# Tuning a minibinder against an Aeromonas protein

The target is a lecithin retinol acyltransferase family protein from Aeromonas.

Target sequence: MPLLQPGDHLVSPRTGYQHHGLYLGDHQVIHYQGFSAGELSGQITITSLAEFCQEHDYHIQHHETRAYNREDSMDRAYSRLGETHYSTLFNNCEHFVLWCIVSPPM

Starting minibinder: SRAAYQRALAIAYLALLTVRELKRSGRSWRDDAEARVLFAEGERLVDRVIRDYDPAMYRRLSGRFRRIRRQ

Co-folded model of the target and the binder:
Amino acid sequence: MPLLQPGDHLVSPRTGYQHHGLYLGDHQVIHYQGFSAGELSGQITITSLAEFCQEHDYHIQHHETRAYNREDSMDRAYSRLGETHYSTLFNNCEHFVLWCIVSPPM
Amino acid sequence: SRAAYQRALAIAYLALLTVRELKRSGRSWRDDAEARVLFAEGERLVDRVIRDYDPAMYRRLSGRFRRIRRQ
């Protein structure tokens, strides 16, 4: 089992797509969560690692280059906590995490 | 409430980011009216909302805000 560090980019498989999150330490993950049969919108939220994984595995996606180091990436993630209707980027949980790590300013 | 806590966290971290972005561009947050307002609001929410809801987060954030104010 790999040693997780705060600021790690986590990827967990789902049926037909991959779910992305940013590890905050202390078994917590910040991610865009909300797609279910009865739910049409999502919210940036903090959950346990177990809830992020939902009985699936996960792996760490490595970044050779970062625009934002681990601490900056986590600060960026926290600044958007509770944000809903992230549809302008086509509801991609990956887009949120990439914004934290490599994307241009807010 | 949990929603109030999440909002307080988001505002506190937005204040920290704003100060850092201004510094990166060679500007002081003390010379930016909007940044001063945001920083003060972040400080208030750390003391009034985050401290009671999440003492560990309070300790982390209060230190960062105090360090910035000292500069």
């Amino acid at each position: 089992m790999p040693l997780l560090q705060p600021g790690d980019h986590l990827v967990s498989p789902r049926t037909g797509y991959q779910h992305h999150g940013l590890y905050l330490g202390d078994h917590q993950v910040i991610h865009y969560q909300g797609f279910s049969a009865g739910e049409l919108s999502g919210q940036i939220t903090i959950t346990s690692l177990a809830e992020f994984c939902q009985e699936h595995d996960y792996h760490i996606q490595h970044h050779e280059t970062r625009a934002y180091n681990r601490e900056d990436s986590m600060d960026r993630a926290y600044s958007r906590l509770g944000e809903t209707h992230y549809s302008t980027l086509f509801n991609n949980c990956e887009h949120f995490v990439l914004w934290c790590i490599v994307s241009p300013p807010m | 409430s949990r929603a109030a806590y999440q909002r307080a966290l988001a505002i506190a971290y937005l204040a920290l980011l704003t100060v850092r972005e201004l510094k990166r561009s060679g500007r002081s947050w003390r010379d930016d009216a909007e940044a001063r307002v945001l920083f003060a609001e972040g400080e208030r929410l750390v003391d009034r909302v985050i401290r009671d809801y999440d003492p560990a987060m309070y300790r982390r954030l209060s230190g960062r805000f105090r360090r910035i104010r000292r500069q």

All structures and outcomes here are computed rather than measured, so real binding may differ.

## 1. A4E/Q6Y

Problem: In the binder's first helix, A4 has no steady target contact, while Q6 rests against target L81. How does A4E/Q6Y change predicted affinity?

Solution: It probably raises it, and this variant becomes the current lead. Y6 packs against target T45, L81 and G82, and hydrogen-bonds to T45 and the I46 backbone. Binder R2 also gains a hydrogen bond to target T45, and binder A10 settles against target S79. E4 finds no partner, so the tyrosine's ring and hydroxyl are the likelier cause.

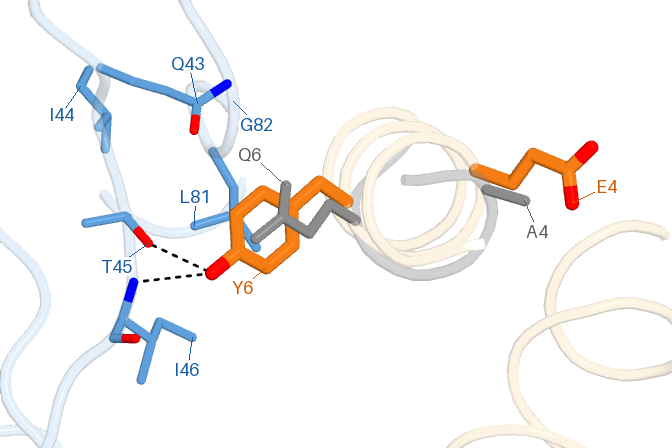
A4E/Q6Y near target T45, I46 and L81, with old side chains gray, new ones orange and target residues blue. Here and below, any dashes link polar atoms that lie close in one sampled model; the text counts only contacts that most of the models share.

## 2. R20Y/R24H/M57W

Problem: On binder helix 1, R20 forms salt bridges with target D72 and D75, and R24 with D72. On helix 3, M57 touches target Y78. True or false: R20Y/R24H/M57W is predicted to favor binding.

Solution: False; it should strongly disfavor binding, and no reliable complex emerges. Removing two positive charges beside an acidic patch is a plausible cause, though the bulky tryptophan may contribute.

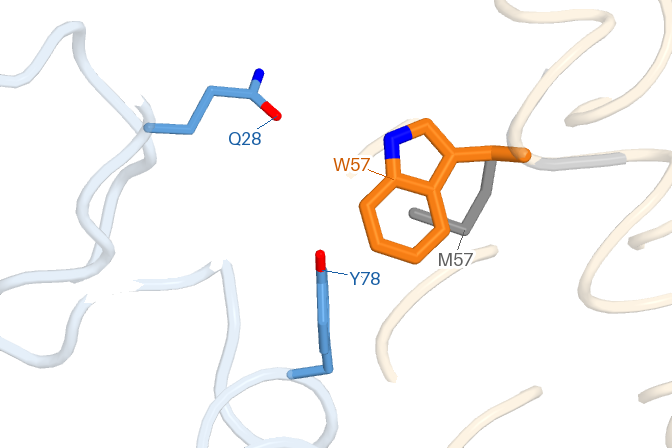
M57W overlaid on the earlier design's pose, near target Q28 and Y78.

## 3. R64F

Problem: R64, on binder helix 3, forms a salt bridge with target D75. Would R64F hurt the binder's modelled grip?

Solution: Yes, predicted binding weakens sharply, and the binder's placement becomes uncertain. Phenylalanine offers a carboxylate neither positive charge nor hydrogen bonds, which suggests that this salt bridge is an important anchor.

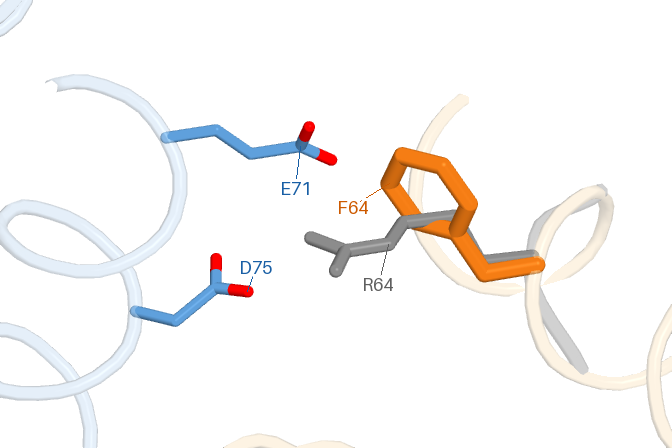
R64F overlaid on the earlier pose, beside target E71 and D75.

## 4. L17Y/R20Y

Problem: L17, on binder helix 1, lies against target D75 and R76, while binder R20 pairs with target D72 and D75. Is L17Y/R20Y tolerated without loss of predicted affinity?

Solution: No, the expected loss is large, with no dependable binding geometry. Two aromatic rings may crowd the target helix, and the charge at position 20 disappears too.

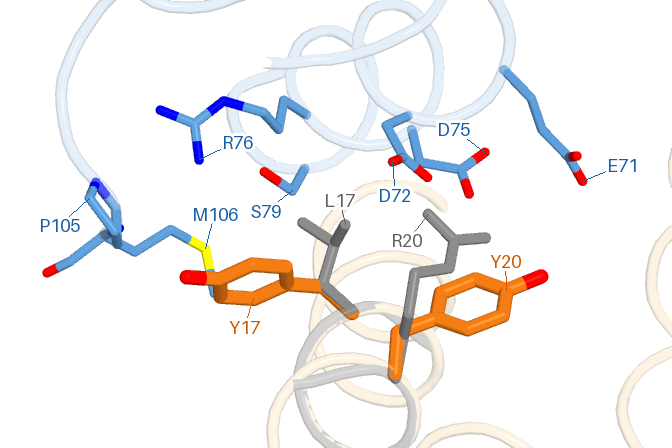
L17Y/R20Y overlaid on the earlier pose, facing target D72, D75 and R76.

## 5. L14F/R64K

Problem: L14, on binder helix 1, only grazes target S79, and binder R64 pairs with target D75. If L14F/R64K were made, would it be expected to lose grip?

Solution: Yes, its grip should loosen. F14 still just brushes S79, while K64 pairs with target E71 instead of D75. The shorter lysine may be a poor stand-in for arginine despite its charge, but the added bulk at 14 could also matter.

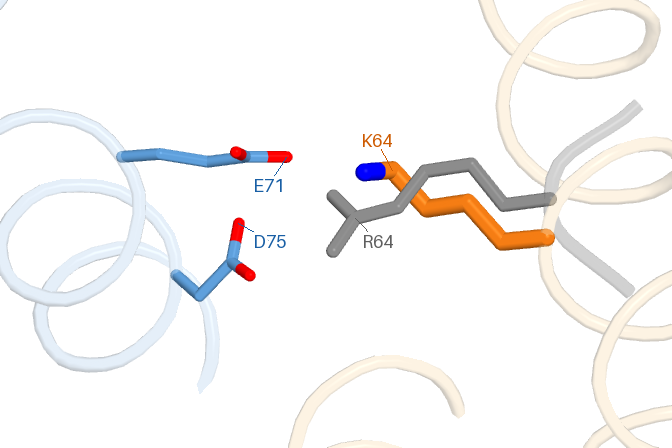
R64K with target E71 and D75.

## 6. Y6Q

Problem: Binder Y6 hydrogen-bonds to target T45 and the I46 backbone, and packs against T45, L81 and G82. How does the reversion Y6Q change predicted affinity?

Solution: It probably lowers it. Q6 touches only target L81, and binder R2 and A10 lose their contacts with target T45 and S79. Because E4 stays in place, this variant isolates the benefit of the tyrosine, which seems to help seat its neighbors as well.

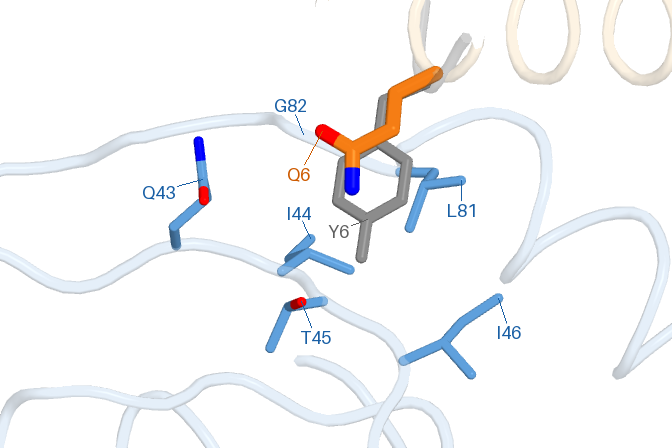
Y6Q beside target T45, I46, L81 and G82.

## 7. Y6R/R64A

Problem: Binder Y6 sits against target T45, L81 and G82, and binder R64 holds target D75. True or false: relative to the current lead, Y6R/R64A should favor binding.

Solution: False; predicted binding is far weaker, and the binder has no well-defined position. Both substitutions remove side chains that mattered when changed alone, so both probably contribute.

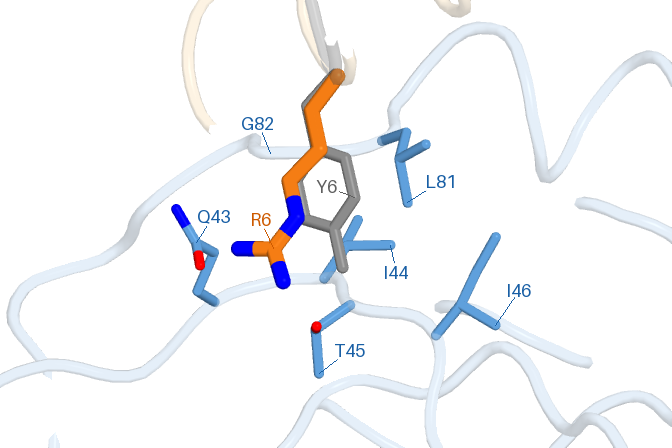
Y6R overlaid on the earlier pose, near target T45, I46 and L81.

## 8. Y6I/R60M

Problem: Binder Y6 hydrogen-bonds to a target strand at T45 and I46, whereas R60, on binder helix 3, only skims target Y78. Would Y6I/R60M hurt the modelled grip?

Solution: Yes, it should weaken binding greatly, leaving no trustworthy arrangement. Isoleucine is hydrophobic but lacks tyrosine's reach and hydroxyl. That makes it the stronger suspect, although R60M is not tested separately.

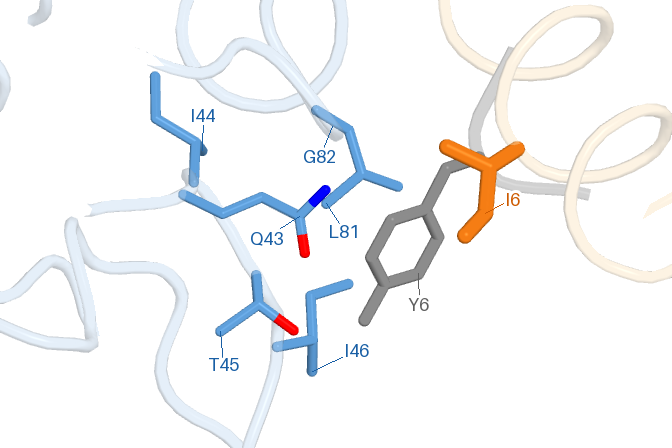
Y6I with target T45, I46, L81 and G82.

## 9. L17F

Problem: Binder L17 nestles against target D75 and R76. Is L17F tolerated without loss of computed affinity?

Solution: No, computed affinity falls steeply, and the binder cannot be placed with confidence. Both side chains are hydrophobic, so size or shape is the likely problem: a rigid ring may not fit where the helices meet.

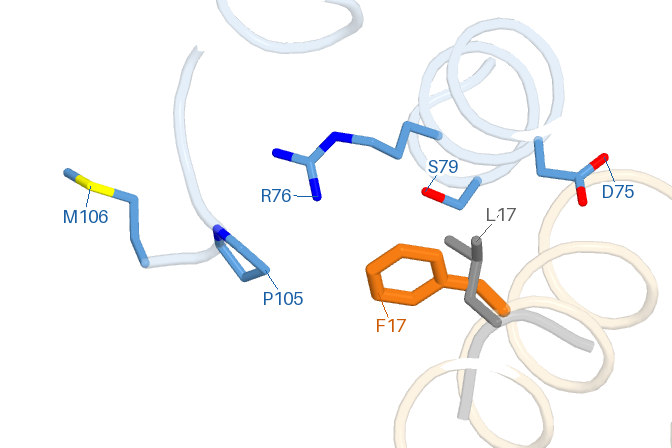
L17F near target D75, R76, S79 and P105.

## 10. A10V/R64M

Problem: A10, on binder helix 1, touches target S79, and binder R64 bridges to target D75. If A10V/R64M were made, would it be predicted to lose grip?

Solution: Yes, its grip should loosen severely, with no clear docking position. Methionine is long but cannot form a salt bridge, and branched valine may crowd S79. Their effects cannot be separated here.

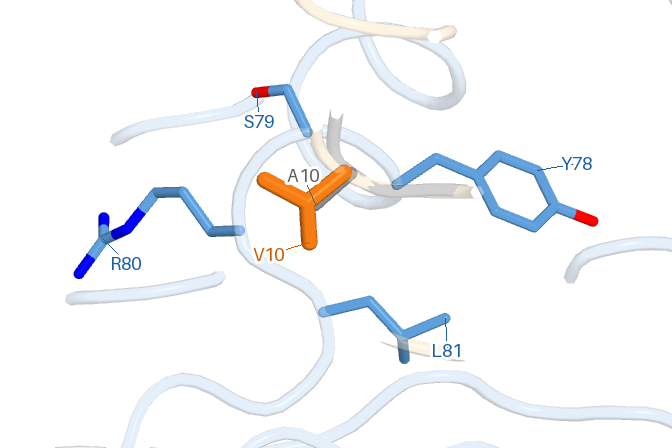
A10V overlaid on the earlier pose, beside target Y78, S79 and L81.

## 11. Y6L/S25A/A40E

Problem: Binder Y6 engages target T45, I46, L81 and G82. Binder S25 (helix 1) and A40 (helix 2) make no lasting target contact. How does Y6L/S25A/A40E change predicted affinity?

Solution: It probably lowers it a great deal, and the modelled complex is unreliable. Only position 6 holds the target beforehand, so suspicion falls on leucine, whose side chain cannot hydrogen-bond.

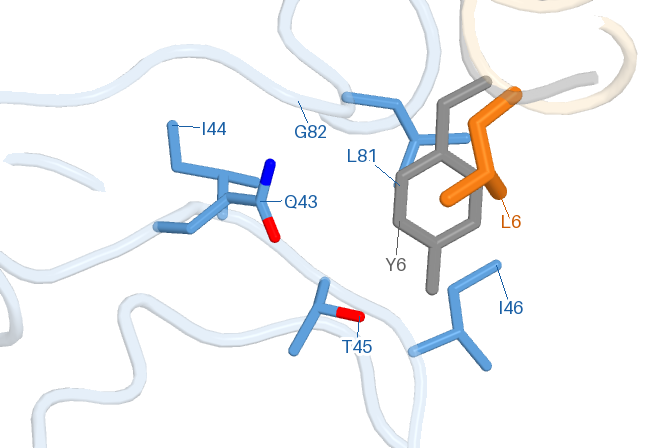
Y6L beside target T45, I46 and L81.

## 12. L14A

Problem: Binder L14 makes only glancing contact with target S79. True or false: relative to the current lead, L14A is expected to favor binding.

Solution: True. Predicted binding improves, and L14A joins A4E/Q6Y in the current lead. A14 touches S79 just as lightly, so the contacts do not explain the gain. Perhaps less bulk lets the helix settle more comfortably.

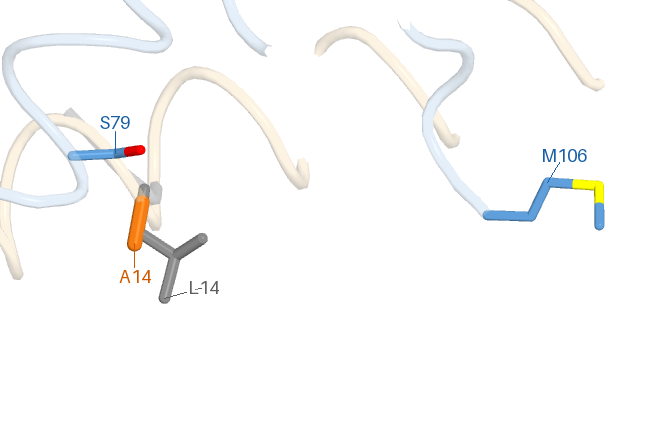
L14A with target S79 and M106.

## 13. Y6L/Y13M/L17E

Problem: Along binder helix 1, Y6 bonds to target T45 and I46, Y13 lies across target D75, Y78 and S79, and L17 meets target D75 and R76. Would Y6L/Y13M/L17E hurt the predicted grip?

Solution: Yes, binding should be much weaker, and no convincing complex forms. The variant removes two aromatic contacts and puts a negative charge near target D75, any of which could be costly.

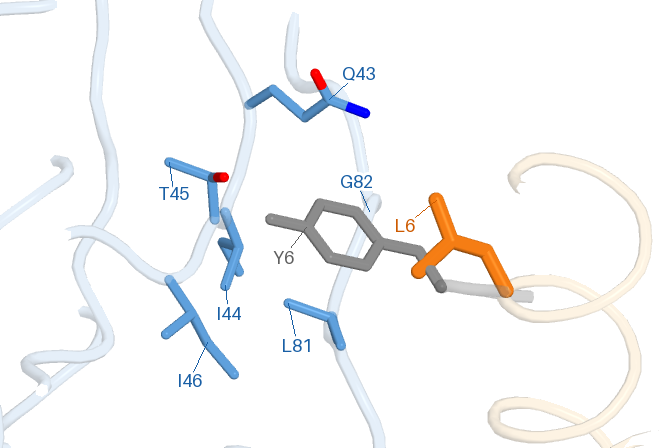
Y6L near target T45, L81 and G82.

## 14. S1D/Y6A/A10R

Problem: S1, at the binder's N-terminus, has no regular partner. Binder Y6 covers target T45, L81 and G82, and binder A10 abuts target S79. Is S1D/Y6A/A10R tolerated without loss of predicted affinity?

Solution: No, the predicted drop is large, and the binding geometry is unresolved. Alanine cannot replace the tyrosine's contacts, and arginine may be too big for the space beside S79.

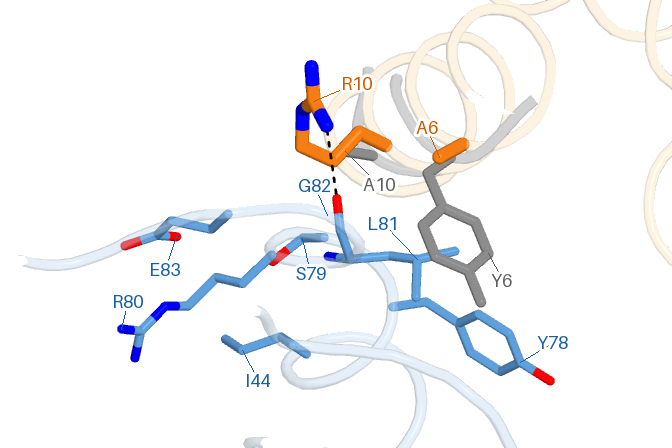
Y6A/A10R with target S79, R80, L81 and G82.

## 15. A40E/R66A

Problem: Neither A40 on binder helix 2 nor R66 on helix 3 consistently touches the target. If A40E/R66A were made, would it be expected to lose grip?

Solution: No, its grip should stay about the same, and the current lead is kept. E40 and A66 also remain outside the interface, which probably explains the tolerance. A40E now looks an unlikely cause of the loss in variant 11.

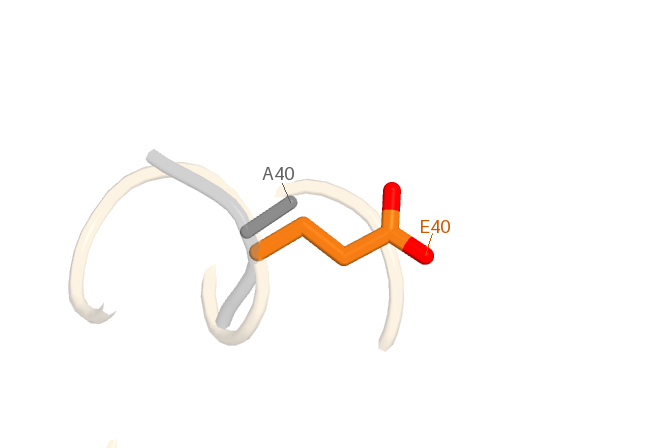
A40E, with no target residue near enough to draw.

## 16. R2L/A10N/Y13N

Problem: On binder helix 1, R2 hydrogen-bonds to target T45, A10 meets target S79, and Y13 packs against target D75, Y78 and S79. How does R2L/A10N/Y13N change computed affinity?

Solution: It probably lowers it sharply, leaving the binder's position in doubt. Asparagine adds polar bulk at 10 and removes a broad packing surface at 13, while leucine gives up the hydrogen bond at 2. Each could contribute.

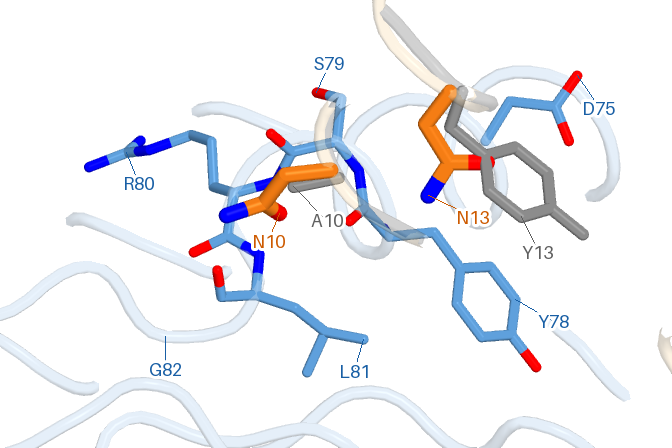
A10N/Y13N overlaid on the earlier pose, near target D75, Y78 and S79.

## 17. R2Q

Problem: Binder R2 makes a hydrogen bond with target T45. True or false: R2Q alone is predicted to favor binding.

Solution: False; binding should be roughly unaffected, and the current lead keeps R2. Q2 has no persistent target contact, so this hydrogen bond appears dispensable. That points toward positions 10 and 13 as the trouble in variant 16.

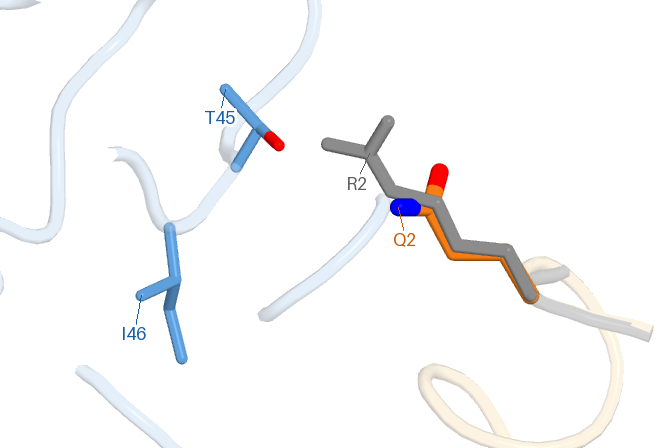
R2Q beside target T45 and I46.

## 18. L17V/R20K/S25A

Problem: Binder L17 rests on target D75 and R76, binder R20 pairs with target D72 and D75, and binder S25 has no steady partner. Would L17V/R20K/S25A hurt the modelled grip?

Solution: No, it should improve it, and all three substitutions enter the current lead. V17 keeps the leucine's contacts, K20 pairs with target E71 and D72, and A25 stays uninvolved. Binder E21 also gains a salt bridge with target R76. Smaller side chains that retain their chemistry may let the charges align better, though no single substitution can take the credit.

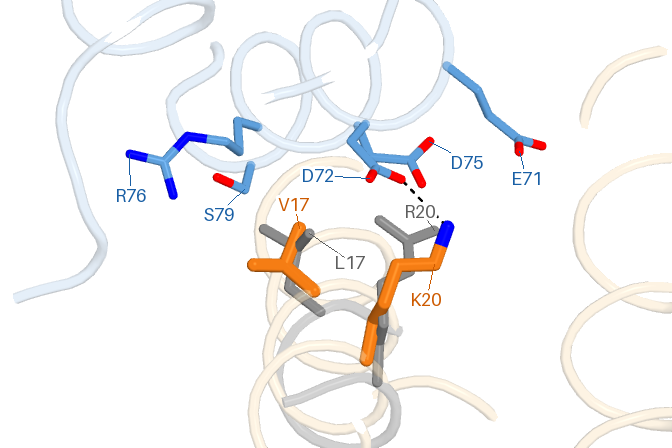
L17V/R20K with target E71, D72, D75 and R76.

## The final design

Variant 18 is the best overall. It carries A4E/Q6Y/L14A/L17V/R20K/S25A, has a confidently modelled interface, and is predicted to bind far better than the starting design.

Final sequence: SRAEYYRALAIAYAALVTVKELKRAGRSWRDDAEARVLFAEGERLVDRVIRDYDPAMYRRLSGRFRRIRRQ

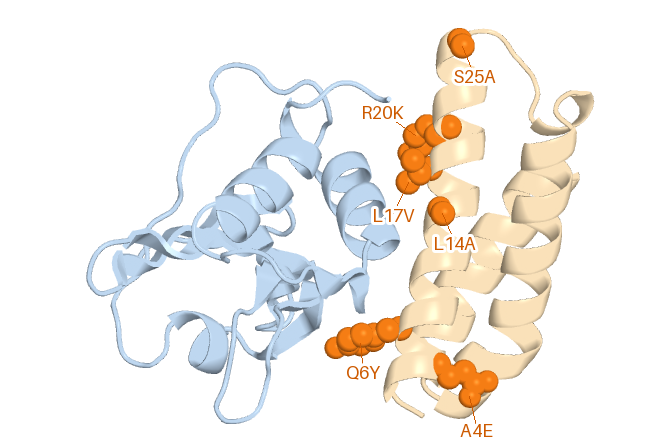
The final complex, with the target pale blue, the binder pale orange and side chains that differ from the start as orange spheres.

## What this target wants

The predictions favor an interface carried by binder helix 1, with support from helix 3. At position 6 they prefer tyrosine, which combines packing against target T45, L81 and G82 with hydrogen bonds to T45 and the I46 backbone. Every variant that replaces it fares worse.

In the middle, they favor compact side chains around binder Y13: alanine at 10 and 14, and valine or leucine at 17. The evidence for A10 and Y13 comes only from combined substitutions. Binder L9 and M57 add packing against target L81 and Y78, though neither is tested alone.

Facing the target's acidic E71, D72 and D75, they favor positive charge: lysine or arginine at binder position 20, and arginine at 24 and especially 64. Binder E21 complements target R76. Binder positions 2, 40 and 66 appear more forgiving.

The predictions argue against aromatic rings at 17, extra bulk at 10 or 14, losing either interface tyrosine, and neutralizing the charges that face the acidic patch.